Client: An arginine juts from a helix of my target, a BolA family transcriptional regulator from Pseudomonadota. How does my 75-residue minibinder meet it?

Target: MIKVSLQDRIVQGLRDIYTPLFLEVVNDSEQHRGHKGMEGRKMAVGKLETHFTITLVCDAFRNLTRIQRHRHFYDILSKILEKKTYSEIHALSLRLVSPEEFERNL

Starting binder: MTLRERMKKILEEAYEKLEKEGKDYKVNLELPEDPNKLSDEDMEIYAYVTSGIGSAKNPEEELKLIKKSIKILEQ

This is the structural model for those sequences.
């Protein structure tokens, strides 16, 4: 494989680091592009994978507050993308939960 | 528009939709340049906004949480 998509890099990196019970990474860029005002932005012209919805379910979150989960997640994501996170991803919707929380909210 | 102003606007819109329609609010918040530079107070609200407003089982408790978050952002 000569090139790996941004989505694939995120999926692989999160799997390697978190060993999650469940991981879903959805590329919403086409869906978000339909929102008003998005089509005229410079970033939309040069970027195909800028909006992601991520659900990450793992045991490690059991003992962490929401803020601890988010700070850790952003640190890890930055390392996965070699500190390019903020130039390659424009928007994230995150669900960072324990297995028990995931089952209860289903 | 600053991040705090954007979050406040989202929360105000979410409050109105929950109060009038009951639920189903989806958030599209642009990332700040470095989320880990946010204060703990701002990161808490950012985490709430990006995790999905309206996930609480009790709409009145959700509306109160939204109001509390808005007041924090107005400080």
């Amino acid at each position: 494989m000569i090139k790996v998509s941004l989505q694939d890099r995120i999926v692989q990196g999160l799997r390697d680091i978190y060993t999650p019970l469940f991981l879903e990474v959805v590329n919403d860029s086409e869906q978000h592009r339909g929102h008003k005002g998005m089509e005229g932005r410079k970033m939309a012209v040069g970027k195909l994978e800028t909006h992601f919805t991520i659900t990450l379910v793992c045991d490690a979150f059991r003992n962490l507050t929401r803020i601890q989960r988010h700070r850790h997640f952003y640190d890890i994501l930055s390392k996965i993308l070699e500190k390019k996170t903020y130039s390659e991803i424009h928007a994230l919707s995150l669900r960072l939960v324990s297995p028990e929380e995931f089952e209860r909210n289903l | 528009m600053t991040l705090r102003e954007r979050m406040k606007k989202i929360l105000e819109e979410a409050y109105e939709k929950l109060e009038k329609e009951g639920k189903d609010y989806k958030v599209n918040l642009e990332l700040p340049e470095d989320p880990n530079k946010l204060s703990d107070e701002d990161m808490e609200i950012y985490a709430y906004v990006t995790s999905g407003i309206g996930s609480a089982k009790n709409p009145e408790e959700e509306l109160k949480l939204i109001k509390k978050s808005i007041k924090i952002l107005e400080q």

Consultant: All structures and outcomes here are computed, not measured. That arginine, Arg71, hydrogen-bonds to the binder's loop and forms a salt bridge with binder Asp40. The binder's second helix lies against target Arg66, Ile67, His70 and Tyr74.

Client: Does valine in place of binder Thr50 weaken the interaction?

Consultant: No, the predicted interaction tightens, making this the running best. Both residues make a backbone hydrogen bond with target Leu94, while binder Glu44 replaces Asp40 against target Ile67. Valine may simply suit the helix better.

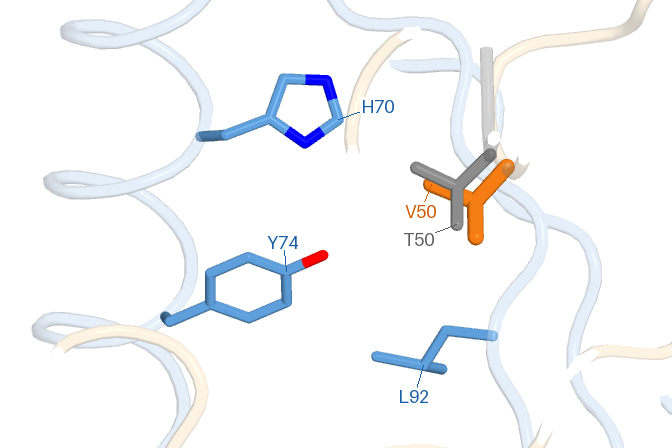
Valine in place of Thr50 near target His70, Tyr74 and Leu92, with the old side chain gray, the new orange and target residues blue. In every panel, a dashed line is a polar contact in that particular model; the text follows the consensus of the predictions, so the two can differ.

Client: With proline in place of Val27, does the binder hold more tightly than the running best?

Consultant: No, far less tightly, by prediction. Valine only grazes target Ser93, yet with proline no reliable arrangement emerges. Perhaps valine maintains the loop's shape.

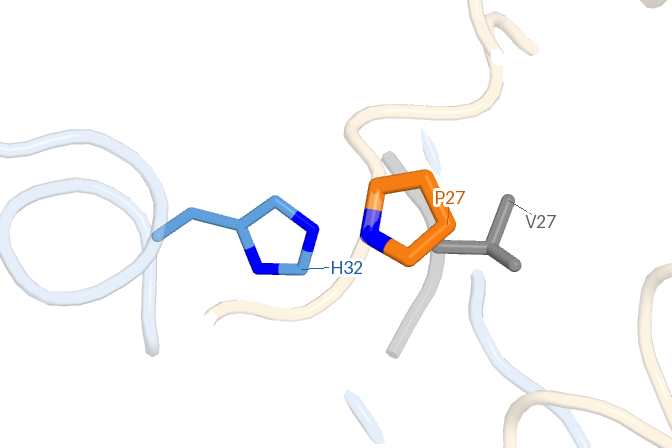
Proline in place of Val27, near target His32.

Client: Is tryptophan in place of binder Tyr25 a gain-of-binding mutation?

Consultant: No, predicted binding falls sharply. Tyrosine has no lasting target contact, so contacts don't explain why this design cannot be placed with confidence.

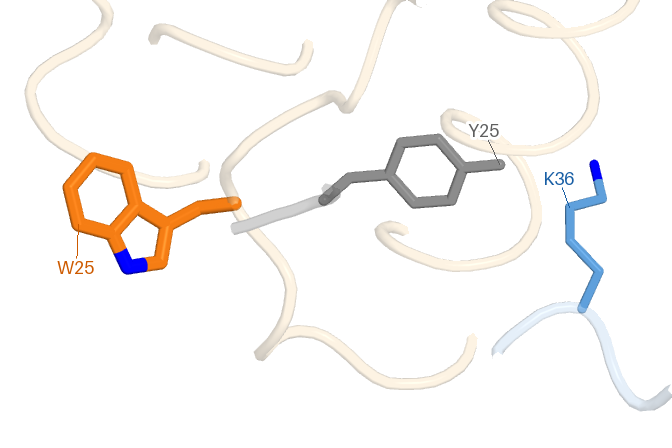
Tryptophan in place of Tyr25, overlaid on the earlier pose near target Lys36.

Client: Is proline in place of binder Glu30 better, worse or the same for binding?

Consultant: Worse, as modelled. Glutamate rests against target His90, whereas proline merely brushes His90 and Ala91. Binder Tyr25 gains target His32, but binder Asn36 releases Arg71, suggesting that the rigid ring shifts the loop.

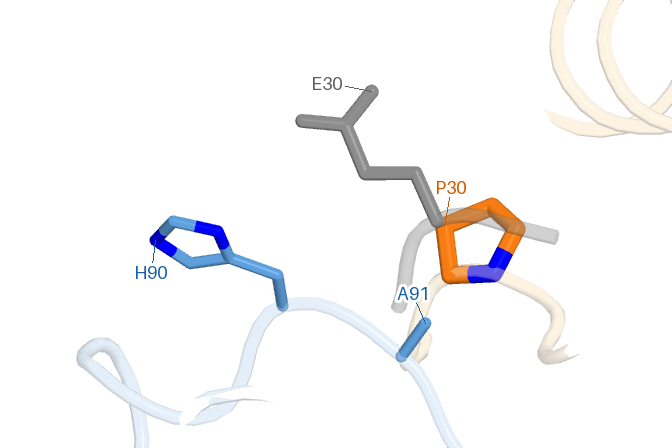
Proline in place of Glu30, near target His90 and Ala91.

Client: Does arginine in place of binder Leu31 weaken the interaction?

Consultant: Yes, it is predicted to. Leucine nestles among target Tyr86, Ile89 and Leu92. Arginine keeps those neighbours and adds hydrogen bonds to the target backbone, but binder Asn36 loses its bonds to Arg71. This greasy patch probably prefers a nonpolar occupant.

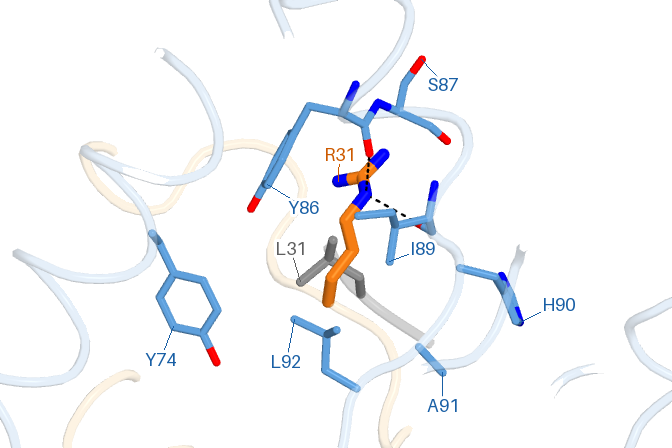
Arginine in place of Leu31, among target Tyr86, Ser87, Ile89 and Leu92.

Client: Does aspartate in place of binder Lys57 give tighter binding?

Consultant: No, the computed binding is about as tight. Neither residue steadily engages the target, which may be why reversing the charge matters little.

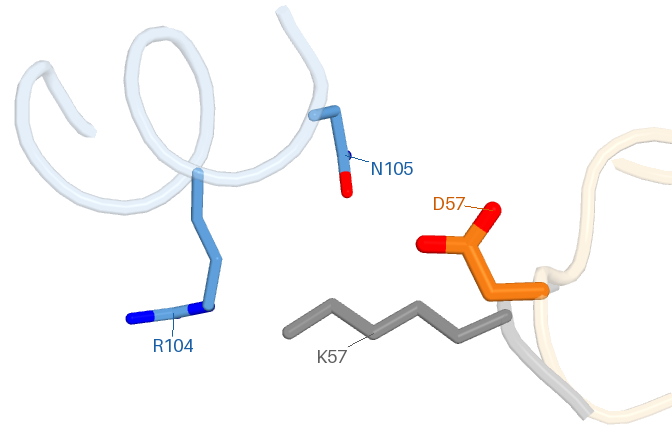
Aspartate in place of Lys57, near target Arg104 and Asn105.

Client: Should glutamine in place of binder Leu31 count as a gain?

Consultant: No, a large loss is predicted, with no dependable pose. Glutamine is roughly leucine's size but polar, again suggesting that target Tyr86, Ile89 and Leu92 want a hydrophobic partner.

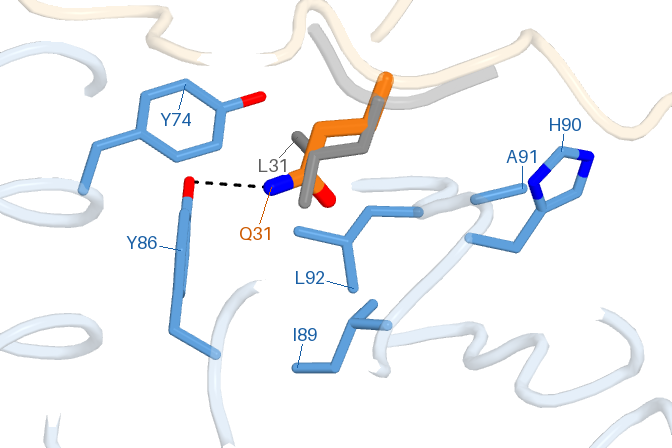
Glutamine in place of Leu31, among target Tyr86, Ile89 and Leu92.

Client: How does glutamate in place of binder Asp40 compare with the running best?

Consultant: About the same, by prediction. Either acid forms the salt bridge with target Arg71, so the extra length seems tolerated. Aspartate stays.

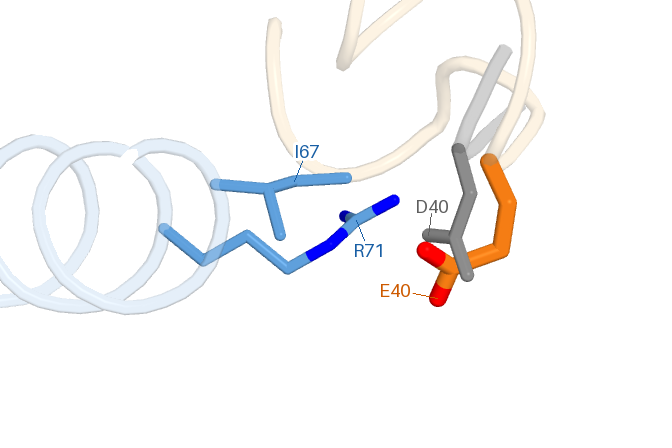
Glutamate in place of Asp40, near target Ile67 and Arg71.

Client: Does alanine in place of binder Gly54 weaken the interaction?

Consultant: No, the modelled interaction tightens greatly, and this becomes the running best. Glycine makes no consistent contact, while alanine meets target strand residues Ser93, Leu94 and Arg95. Binder Asn28 also gains a hydrogen bond to target His32. The methyl group probably fills a gap while steadying the second helix.

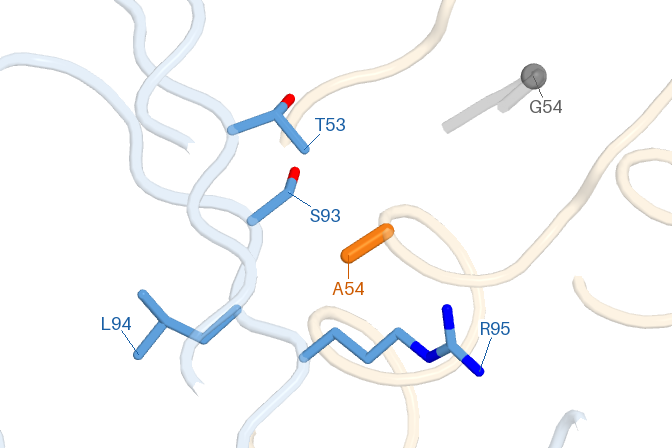
Alanine in place of Gly54 near target Ser93, Leu94 and Arg95, with the old binder overlaid on the new pose.

Client: With alanine in place of Tyr46, does the binder hold more tightly?

Consultant: No, far less tightly in the prediction, and its placement becomes uncertain. Tyrosine only skims target Tyr74 and Leu92, so its role may be to support the binder's own structure.

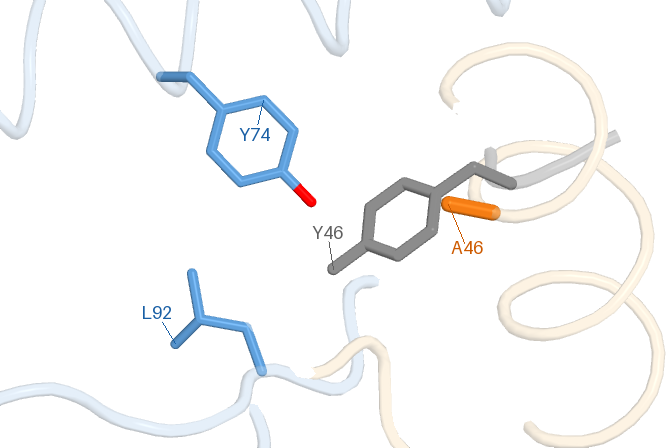
Alanine in place of Tyr46, near target Tyr74 and Leu92.

Client: Is phenylalanine in place of binder Tyr46 a gain-of-binding mutation?

Consultant: No, expected binding drops steeply. The ring still grazes target Tyr74, so the missing hydroxyl appears important, although the contacts don't show why.

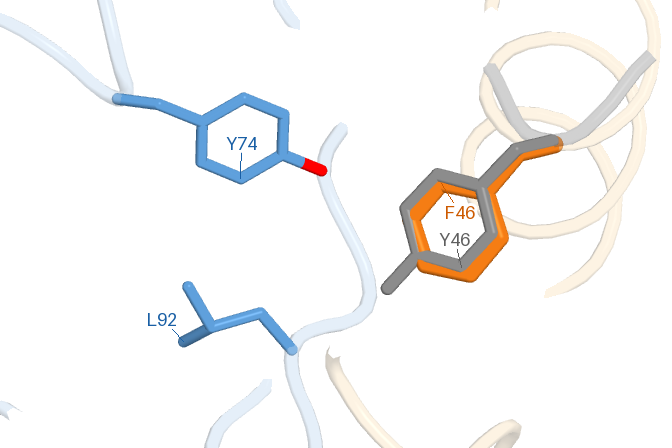
Phenylalanine in place of Tyr46, near target Tyr74 and Leu92.

Client: Is the binder better, worse or the same with lysine in place of Glu33, threonine in place of Ser39 and valine in place of Ala47?

Consultant: Far worse, as computed. Position 33 still brushes target Tyr86, and position 47 still meets target Arg66 and His70. However, position 39 loses its backbone hydrogen bond to Arg71, and binder Asn28 leaves target His32. No single mutation can be blamed.

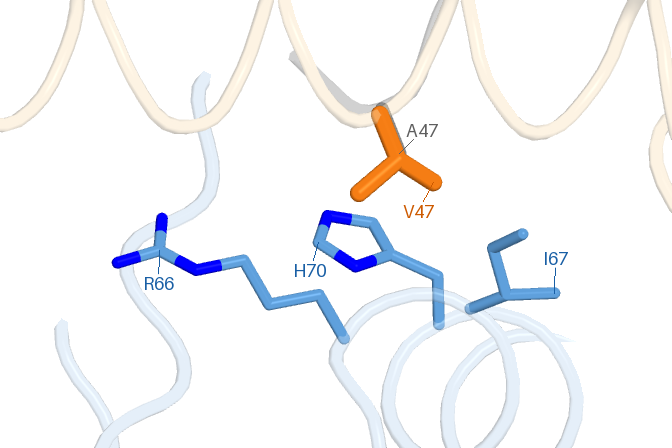
Valine in place of Ala47, near target Arg66, Ile67 and His70.

Client: Do isoleucine in place of Lys26, leucine in place of Met43 and methionine in place of Val50 weaken the binder's hold?

Consultant: Yes, severely, by prediction, leaving no trustworthy pose. In the running best, Lys26 touches target His32, Met43 lies across target Ile67, Arg71 and Tyr74, and Val50 bonds to target Leu94. Branched leucine might fit less well than flexible methionine, but the mutations' effects cannot be separated.

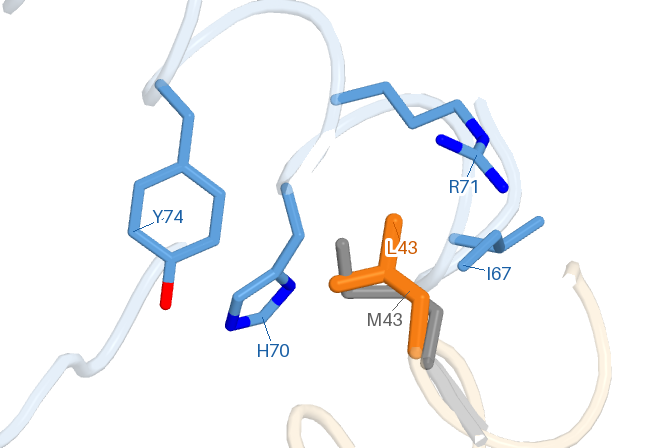
Leucine in place of Met43, near target Ile67, Arg71 and Tyr74.

Client: Does alanine in place of binder Val27 give tighter binding?

Consultant: No, predicted binding is far looser. Valine has no stable target contact here, alanine just reaches target Ser93, and binder Val50 loses its backbone bond to target Leu94. As with proline, the loop may miss valine's shaping influence.

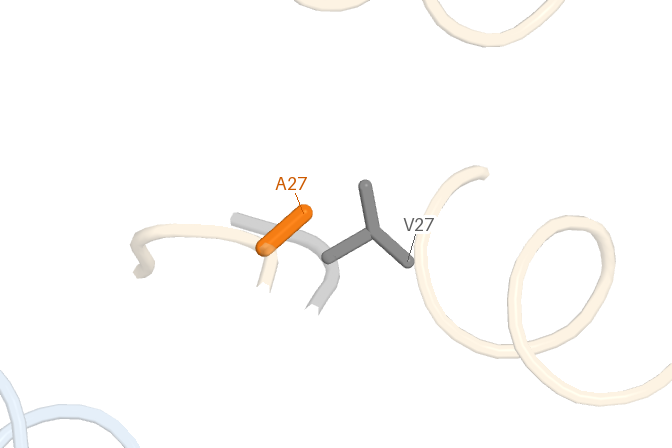
Alanine in place of Val27, with no target residue close enough to draw.

Client: Does the binder gain with histidine in place of Asn28, tyrosine in place of Asn36 and methionine in place of Val50?

Consultant: No, it is expected to lose binding. Histidine keeps a hydrogen bond to target His32 and reaches Asp28, Phe52 and Thr53. Tyrosine trades hydrogen bonds with target Arg71 for contact with Asp75. Methionine settles against target His70 and the nearby strand but loses the Leu94 backbone bond. The lost bonds may outweigh the added packing, though no mutation is isolated.

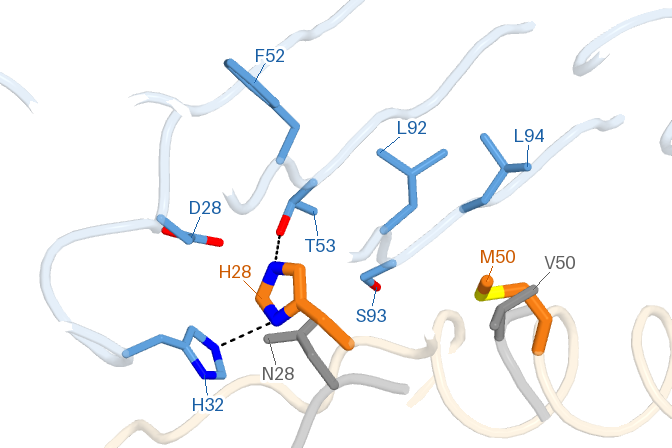
Histidine in place of Asn28 and methionine in place of Val50, near target His32, Thr53 and Leu94.

Client: Is the binder better, worse or the same with phenylalanine in place of Asn28, isoleucine in place of Val49 and leucine in place of Ile53?

Consultant: Better, as predicted, and all three carry forward. Phenylalanine gives up hydrogen bonds to target His32 and Ser93 but spreads across Asp28, His32, His51, Phe52, Ala91 and Ser93. Position 49 still lacks steady contact, and position 53 eases away from target Ser93. An aromatic ring plausibly suits this histidine-lined patch, but credit belongs to the combination.

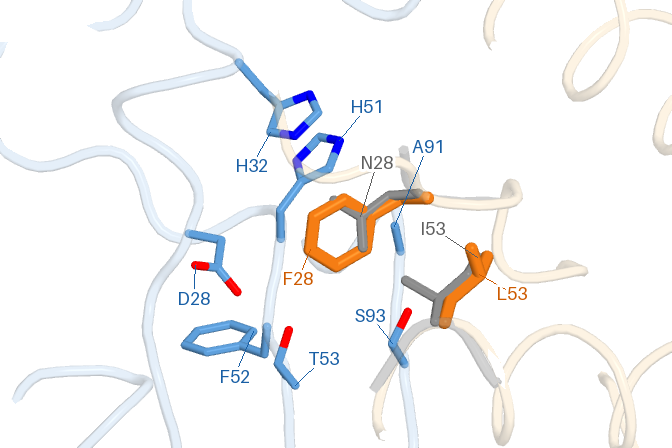
Phenylalanine in place of Asn28 and leucine in place of Ile53, near target His32, His51, Phe52 and Ser93.

Client: Which design is best overall?

Consultant: The one carrying Phe28, Ile49, Val50, Leu53 and Ala54. Its interface is confidently modelled, and it is predicted to bind far better than the starting design.

Its sequence: MTLRERMKKILEEAYEKLEKEGKDYKVFLELPEDPNKLSDEDMEIYAYIVSGLASAKNPEEELKLIKKSIKILEQ

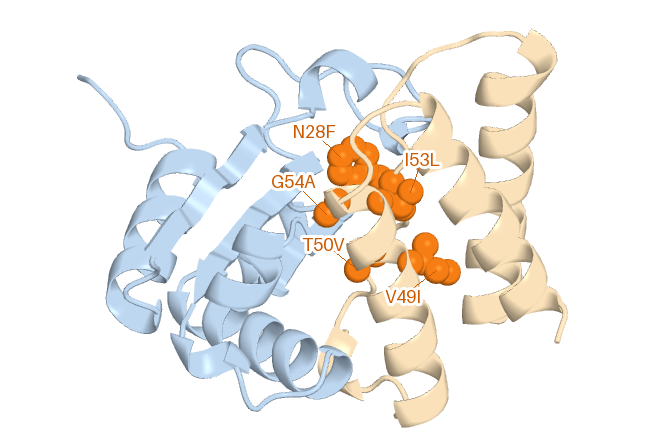
The final complex, with the target pale blue, the binder pale orange and side chains that differ from the start as orange spheres.

Client: What does this target want from a binder?

Consultant: The predictions favor small, nonpolar alanine at binder position 54 against the target's Ser93 to Arg95 strand, valine at 50 with its backbone bonded to target Leu94, and hydrophobic leucine at 31 beside target Tyr86, Ile89 and Leu92. Around target Arg71, they favor an acid at 40 and the loop's hydrogen bonds from Asn36 and Ser39. Aromatic Phe28 and flexible Met43 also carry the binder's interface, though their evidence comes from combined mutations.

They disfavor polar residues at 31, proline at 27 or 30, and tryptophan at 25. They also favor keeping binder Val27 and Tyr46, which hardly contact the target yet appear costly to replace.